The target is the autoproteolytic subunit of bacterial DNA polymerase V, a translesion, error-prone polymerase. The binder is a 72-residue minibinder.

Target sequence: MYYKASFSTKCYIPLVLSPVCAGFPSPATDYIDKKIDLNEYIVKHPEATFYVKCQGDSMLGAGIHPGDILVVDRSLIAANGNIVVAVVNGEFTVKKLIMRGKNIFLAAENQNYSDLLITECMEFEIWGVVTTVIHSV

Starting design: SPPLRRFRIEVPPEDVAAFRADVLRRFPGVSLSAAQPGSDTVDIAVENGADELRRAYPGLRELAPGELLDVN

Backbone model:
């Protein structure tokens, strides 16, 4: 048995759209029943997408809390300002990627944590880009 | 590409640091959950060499499809 997203099962559930997004209600927009499969809606590259559970609190300022599920796309090329799952010296971490010139920093979104400058003596890999945070209430 | 294999192991708290160092030395291609104070579990992710890893550490349990890796 291997672990990856399945394309053979679809579950379309109504997405109710607000008619007041433009400030003027419309009868047609009040009743548009757009159906989405949440896997299709969120997961753009199923073969390269993984779910992980956030354990730390270093990203609270980005709305990522302990216990949240992170949707991580490993096919994306990370850009400056992306939230990434990185591996630093063999350990997973979730941080904001900051690229300034040739320097790479992994920044927390929590004032209780320091930014990490990635040096040439560190093992460093961007494992994937966090595209969605799933927070249960 | 090889599938990501994911494992969890319980390690006595006094041995966690030595265990983590030994895994990273012997299997440089693995990724570990970050060390957490008071935690006696270690999550390990690997794409290649999972069988060798499991033989080296018989206490590893492979995560079920609905179980998630912890990241820090």
């Amino acid at each position: 048995m291997y672990y990856k997203a399945s394309f053979s099962t679809k579950c379309y559930i109504p997405l109710v759209l607000s008619p007041v997004c433009a400030g003027f209600p419309s009868p047609a927009t009040d009743y548009i029943d757009k159906k989405i499969d949440l896997n299709e809606y969120i997961v753009k590259h199923p073969e390269a997408t993984f779910y992980v559970k956030c354990q730390g609190d270093s990203m609270l300022g980005a709305g990522i809390h302990p216990g949240d599920i992170l949707v991580v796309d490993r096919s994306l090329i990370a850009a400056n300002g992306n939230i990434v799952v990185a591996v630093v010296n063999g350990e997973f971490t979730v941080k904001k990627l900051i690229m300034r010139g040739k320097n790479i920093f992994l920044a927390a979104e929590n004032q209780n944590y320091s930014d990490l400058l990635i040096t040439e003596c560190m093992e460093f890999e961007i494992w994937g880009v966090v595209t969605t945070v799933i927070h249960s209430v | 590409s090889p599938p990501l294999r994911r494992f969890r192991i319980e390690v006595p708290p006094e041995d966690v640091a030595a265990f983590r160092a030994d895994v990273l030395r012997r299997f440089p291609g693995v990724s570990l959950s970050a060390a957490q104070p008071g935690s006696d579990t270690v999550d390990i992710a690997v794409e290649n060499g999972a069988d060798e890893l499991r033989r080296a550490y018989p206490g590893l349990r492979e995560l079920a499809p609905g179980e998630l890796l912890d990241v820090n």

The binder's second strand pairs through Leu32 with the backbone of target Gly90 and Phe92. Its C-terminal tail, Leu68 to Asn72, runs along target residues 51 to 55 and reaches Val94. Binder Leu4 rests against target Phe50 and Trp127, while binder Arg20 and Glu47 form salt bridges with target Glu91 and Arg74, respectively.

All structures and binding outcomes here are computed, not measured. Each design adds a substitution to the template, meaning the best design so far, and is compared with it.

## Design 1: Leu69Tyr

Binder Leu69 pairs with the backbone of target Lys53 and touches target Phe92. Does Leu69Tyr impair predicted binding?

Result: Yes, severely. No reliable bound structure emerges. A bulky aromatic ring may fit poorly beside target Phe92.

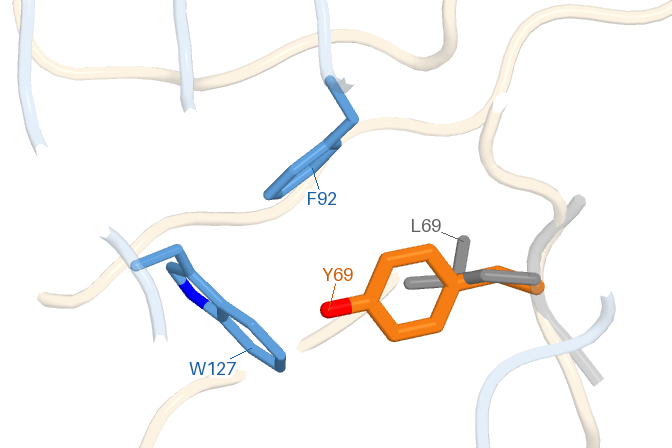
Leu69Tyr with target Phe92 and Trp127; in close-ups the old side chain is gray, the new one orange and target residues blue. Here and below, any dashes link polar atoms that lie close in one sampled model; the text follows the consensus of the predictions, so the two can differ.

## Design 2: Leu68Trp

Binder Leu68 nestles against target Tyr51, Val52, Lys53 and Ile69. Would the Leu68Trp variant bind better or worse than the template?

Result: Much worse, by prediction, and its placement is uncertain. The indole is probably too large for a site that suits leucine.

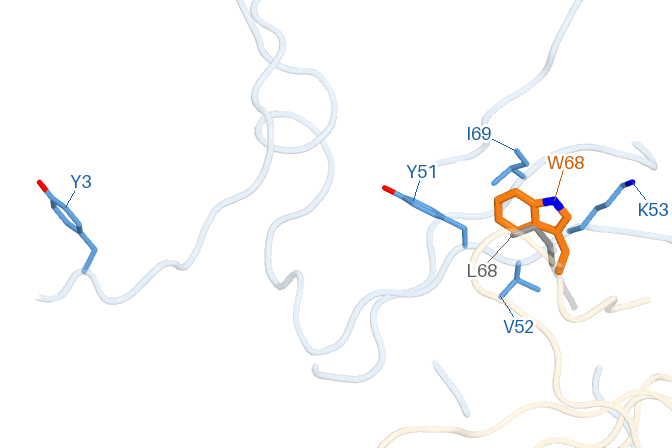
Leu68Trp with target Tyr3, Tyr51, Val52, Lys53 and Ile69.

## Design 3: Pro65Ile

Binder Pro65 lies in the loop before the tail, without lasting target contact. Is binding preserved in the Pro65Ile variant?

Result: No, predicted binding is reduced, and the binder's position is unclear. Contacts don't explain this, though proline's rigidity may help orient the tail.

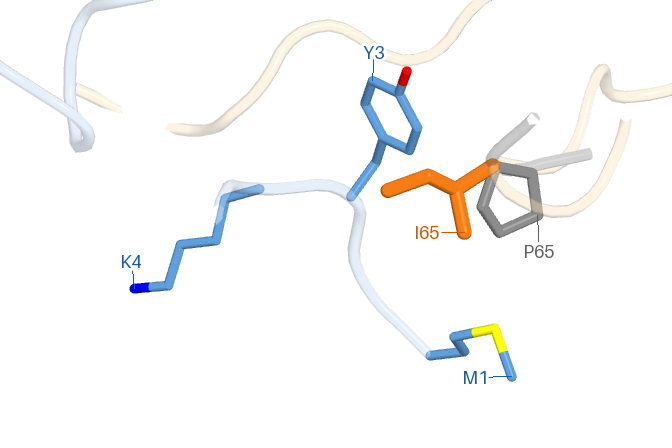
Pro65Ile, overlaid on the template's pose, with target Met1, Tyr3 and Lys4.

## Design 4: Val71Thr

Binder Val71 touches target Val52, Phe92 and Val94, and its backbone hydrogen-bonds to target Lys53 and Gln55. What's the binding verdict on Val71Thr?

Result: Unfavorable, with far weaker predicted binding and no dependable complex. Threonine has nearly valine's shape, so the likely cost is a hydroxyl among hydrophobic neighbors.

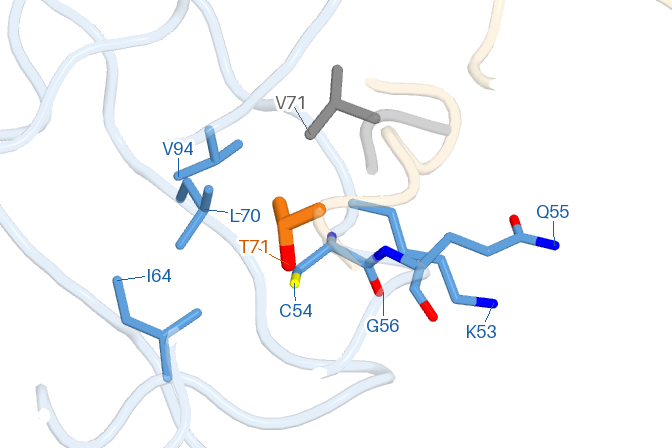
Val71Thr, overlaid on the template's pose, with target residues including Lys53, Gln55 and Val94.

## Design 5: Leu4Met

Binder Leu4 leans on the rings of target Phe50 and Trp127. Does Leu4Met make a better or a worse binder?

Result: A worse binder, as modelled, with an unsettled binding mode. Methionine is also hydrophobic, but its flexible, unbranched chain may fit these rings less snugly.

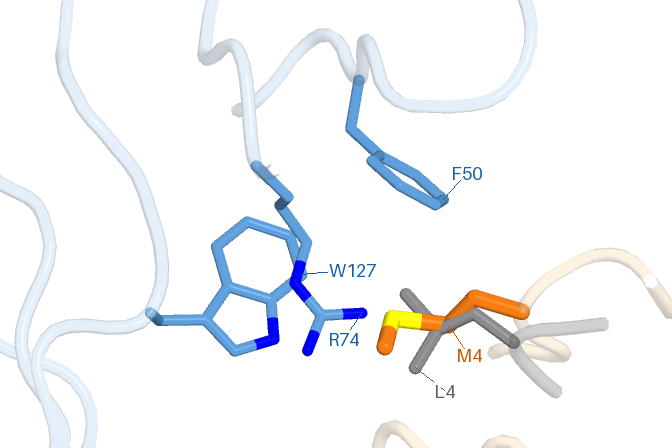
Leu4Met with target Phe50, Arg74 and Trp127.

## Design 6: Ser33Asn

Binder Ser33, in the second strand, only grazes target Glu91 and Phe92. Does Ser33Asn impair binding?

Result: No, it improves predicted binding, and this design becomes the template. Asn33 lies against target Phe92, and binder Ala34 gains a backbone hydrogen bond to that residue, although binder Ala45 loses touch with it. The gain plausibly comes from closer packing and extended strand pairing.

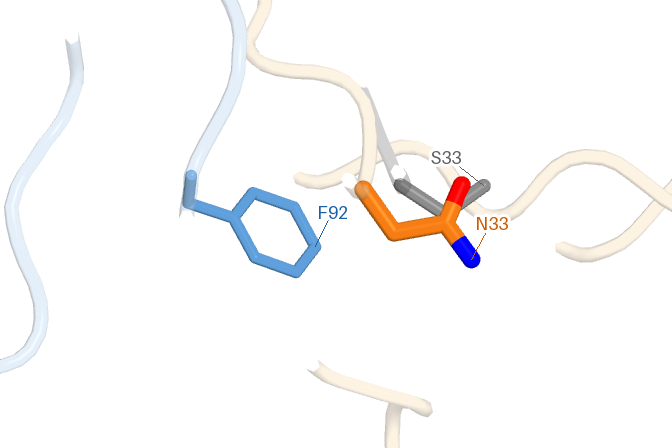
Ser33Asn with target Phe92.

## Design 7: Val71Glu

In the new template, binder Val71 touches target Val52, Phe92, Thr93 and Val94 and keeps its backbone bonds. Would the Val71Glu variant bind better or worse?

Result: Much worse than the template in the prediction, with no trustworthy placement. Burying a carboxylate is costly, and together with threonine this suggests that the site needs a nonpolar group.

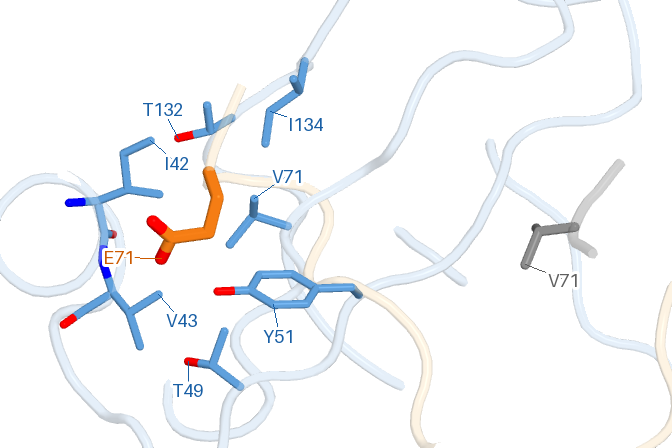
Val71Glu, overlaid on the template's pose, with target residues including Ile42, Val43, Thr49 and Tyr51.

## Design 8: Leu24Phe

Binder Leu24, in the first helix, touches target Gly90. Is binding preserved in the Leu24Phe variant?

Result: Yes, predicted binding is essentially preserved, and the template keeps leucine. The ring reaches target Glu91 as well as Gly90. This spot seems to have spare room but little hydrophobic surface to reward a larger group.

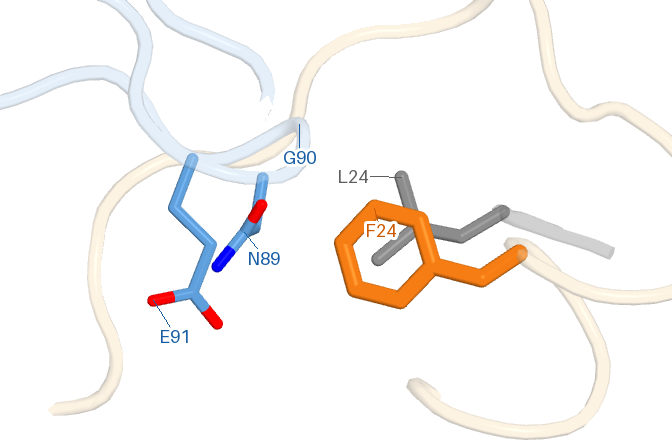
Leu24Phe with target Asn89, Gly90 and Glu91.

## Design 9: Leu32Phe

Binder Leu32 makes backbone hydrogen bonds with target Gly90 and Phe92. What's the verdict on Leu32Phe?

Result: Unfavorable, with a large predicted loss and no convincing bound arrangement. Phenylalanine has the same backbone groups, so those bonds alone don't explain it. Leucine's side chain may help hold the strand in position.

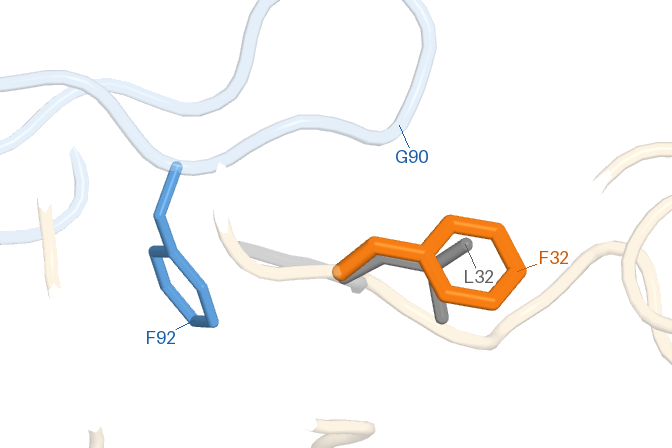
Leu32Phe with target Gly90 and Phe92.

## Design 10: Glu47Leu

Binder Glu47 forms a salt bridge with target Arg74. Does Glu47Leu give a better or a worse binder?

Result: A far worse binder by prediction, and one that cannot be placed reliably. Leucine offers arginine neither charge nor hydrogen bonds, so losing the salt bridge is the likely cause.

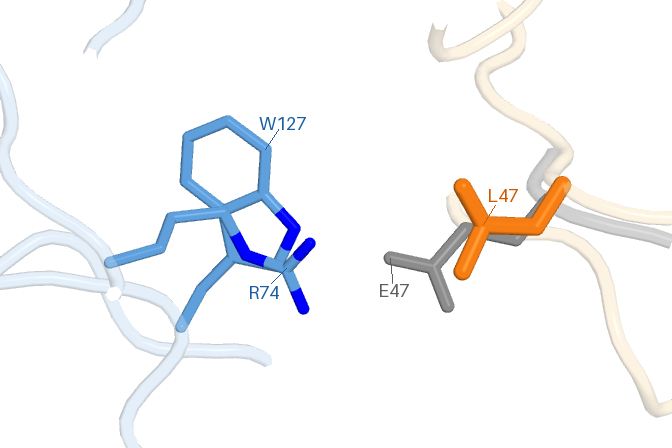
Glu47Leu with target Arg74 and Trp127.

## Design 11: Ala34Leu

Binder Ala34, just past the second strand, hydrogen-bonds to the backbone of target Phe92. Does Ala34Leu impair binding?

Result: No, predicted binding improves, and Leu34 joins Asn33 in the template. The backbone bond remains, and the side chain now lies against target Glu91 and Thr93. Leucine probably covers nonpolar parts of these polar residues that alanine cannot reach.

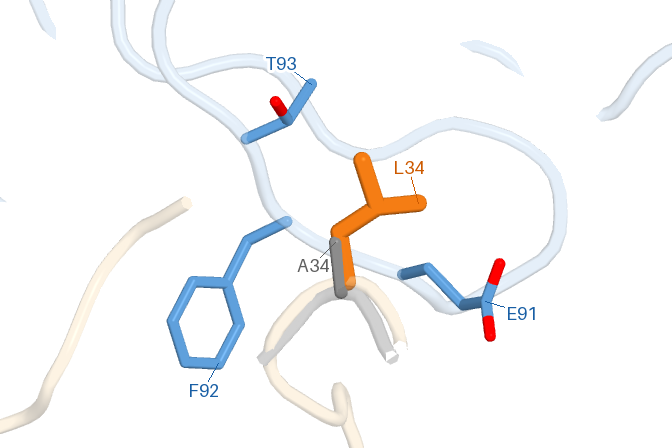
Ala34Leu with target Glu91, Phe92 and Thr93.

## Design 12: Leu32Arg

Binder Leu32 still pairs with the backbone of target Gly90 and Phe92. Would the Leu32Arg variant bind better or worse than the template?

Result: Far worse, as computed, and the complex is poorly defined. A long, charged side chain may be unable to provide the compact packing that seems to steady this strand.

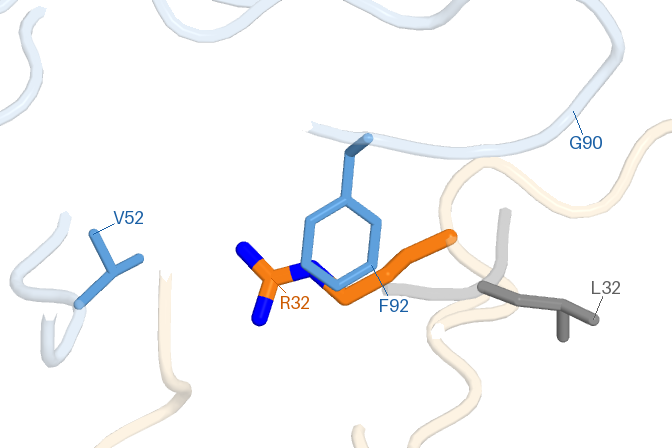
Leu32Arg, overlaid on the template's pose, with target Val52, Gly90 and Phe92.

## Design 13: Asn72Tyr

Asn72, the binder's last residue, hydrogen-bonds through its backbone to target Thr93 and Val94. Is binding preserved in the Asn72Tyr variant?

Result: Preserved and improved in the prediction, so Tyr72 enters the template. Both bonds persist and the ring settles against target Gln55 and Gly56, while binder Ser31 loses contact with target Phe92. Glycine leaves the backbone exposed, which likely offers a flat ring a good resting surface.

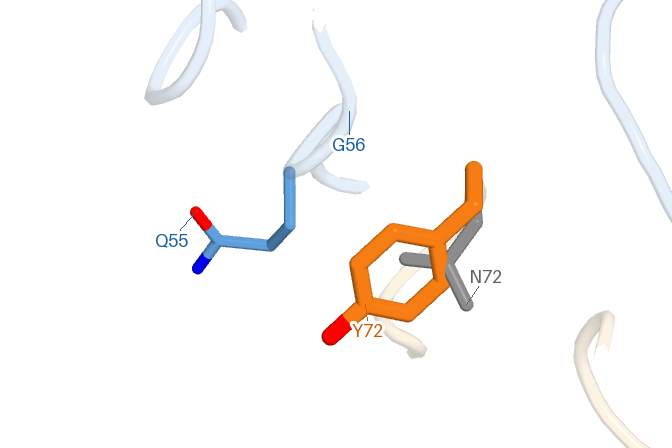
Asn72Tyr with target Gln55 and Gly56.

## Design 14: Asp70Ser

Binder Asp70 both touches and hydrogen-bonds to target Gln55. What's the verdict on Asp70Ser?

Result: Indifferent, with no real change in predicted binding, so aspartate stays. Serine keeps the contact but drops the hydrogen bond, suggesting that this bond contributes little, perhaps because water can replace it.

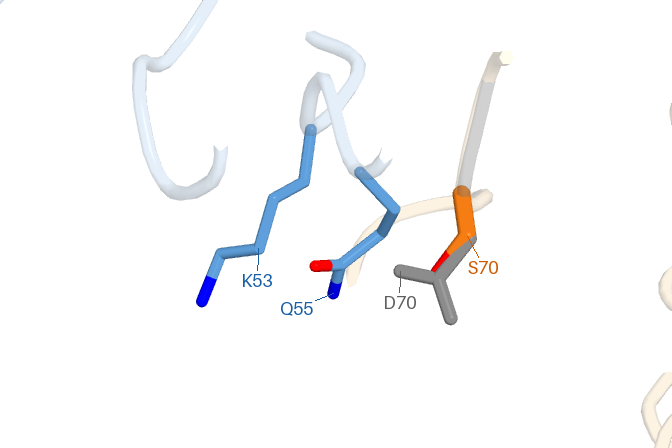
Asp70Ser with target Lys53 and Gln55.

## Design 15: Leu69Phe

Binder Leu69 retains its backbone pairing with target Lys53 and its contact with target Phe92. Does Leu69Phe make a better or a worse binder?

Result: A much worse binder, as modelled, even though Phe69 keeps both interactions. Binder Asn33 and Val71 lose contact with target Phe92, while binder Ser31 regains it and binder Tyr72 adds a backbone hydrogen bond to target Lys95. The ring appears to disturb packing around Phe92, implying that tyrosine's trouble here is also bulk rather than just its hydroxyl.

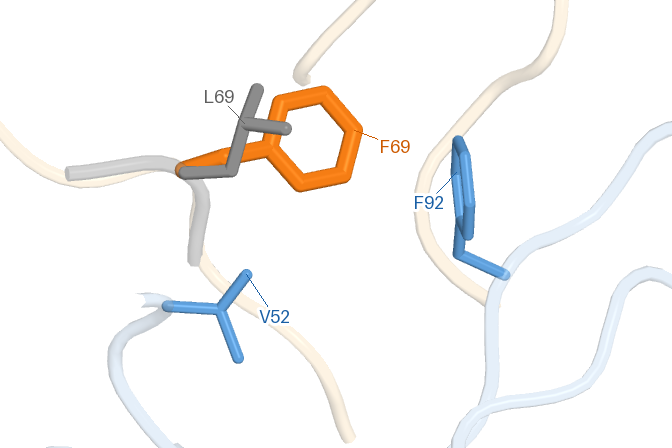
Leu69Phe with target Val52 and Phe92.

## Design 16: Leu68Ala

Binder Leu68 still sits against target Tyr51, Val52, Lys53 and Ile69. Does Leu68Ala impair binding?

Result: Yes, predicted binding is sharply impaired, leaving no credible bound structure. Alanine probably underfills the site that tryptophan overfills.

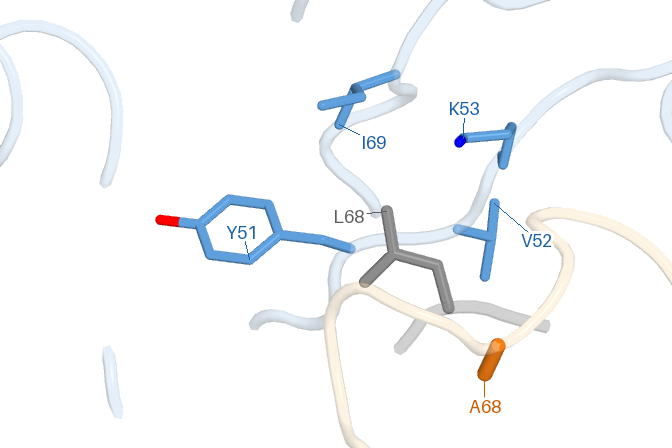
Leu68Ala, overlaid on the template's pose, with target Tyr51, Val52, Lys53 and Ile69.

## Design 17: Leu32Gln

Binder Leu32 remains backbone-bonded to target Gly90 and Phe92. Would the Leu32Gln variant bind better or worse?

Result: Far worse than the template by prediction, with uncertain placement. Aromatic, charged and neutral polar replacements all fare badly, suggesting that both leucine's shape and its hydrophobicity matter, possibly within the binder's own fold.

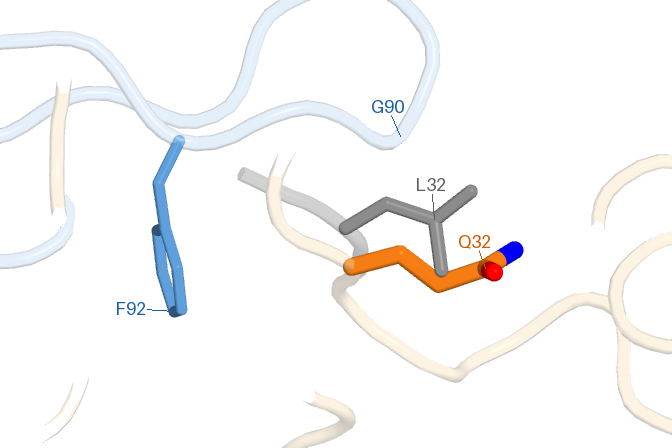
Leu32Gln with target Gly90 and Phe92.

## Design 18: Asn33Gln

Binder Asn33 lies against target Phe92. Is binding preserved in the Asn33Gln variant?

Result: No, predicted binding is greatly reduced, and no clear binding mode emerges. Glutamine carries the same amide on a longer chain, so reach seems decisive: serine may fall short and glutamine overshoot.

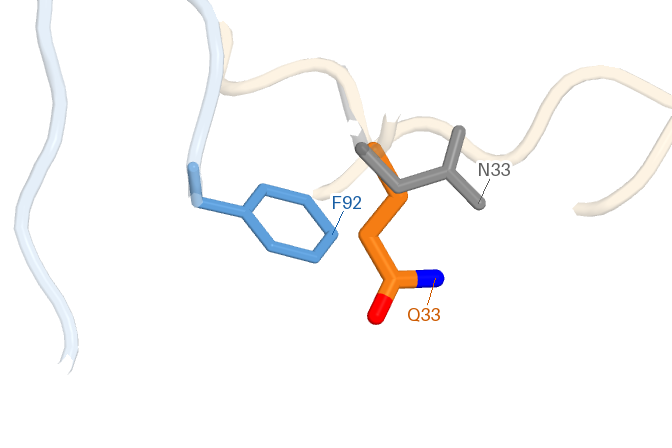
Asn33Gln, overlaid on the template's pose, with target Phe92.

## What this target wants

The best design overall carries Ser33Asn, Ala34Leu and Asn72Tyr. It is predicted to bind far better than the starting design, with a confidently modelled interface.

Final design: SPPLRRFRIEVPPEDVAAFRADVLRRFPGVSLNLAQPGSDTVDIAVENGADELRRAYPGLRELAPGELLDVY

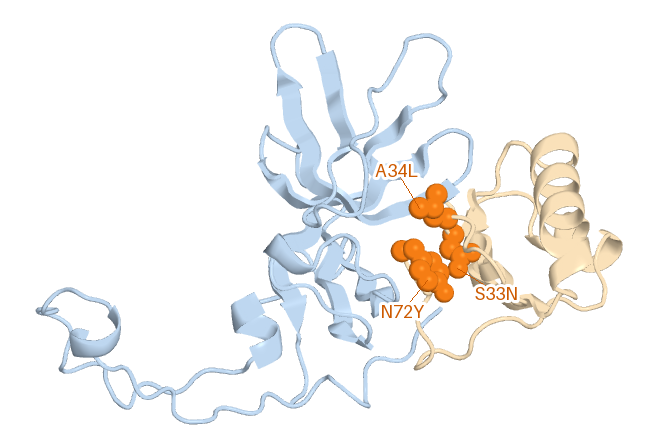
The final complex, with the target pale blue, the binder pale orange and side chains that differ from the start as orange spheres.

The predictions favor a binder that makes backbone hydrogen bonds along two stretches: positions 32 and 34 with target Gly90 and Phe92, and the tail with target Lys53, Gln55, Thr93 and Val94. Around these, they favor closely fitted aliphatic side chains, namely binder Leu32, Leu68, Leu69 and Val71, plus Leu4 against target Phe50 and Trp127. They also favor an acid at binder position 47 facing target Arg74, and proline over isoleucine at 65.

The predicted gains come from filling out contacts beside existing backbone bonds: a short amide at binder position 33 against target Phe92, leucine at 34 over target Glu91 and Thr93, and tyrosine at 72 against target Gln55 and Gly56. Binder positions 24 and 70 tolerate the replacements tried, without benefit.

On these predictions, the things to avoid in the binder are aromatic rings at 32, 68 and 69, polar or charged groups at 32 and 71, a small residue at 68, a longer amide at 33, methionine at 4 and loss of the salt bridge at 47.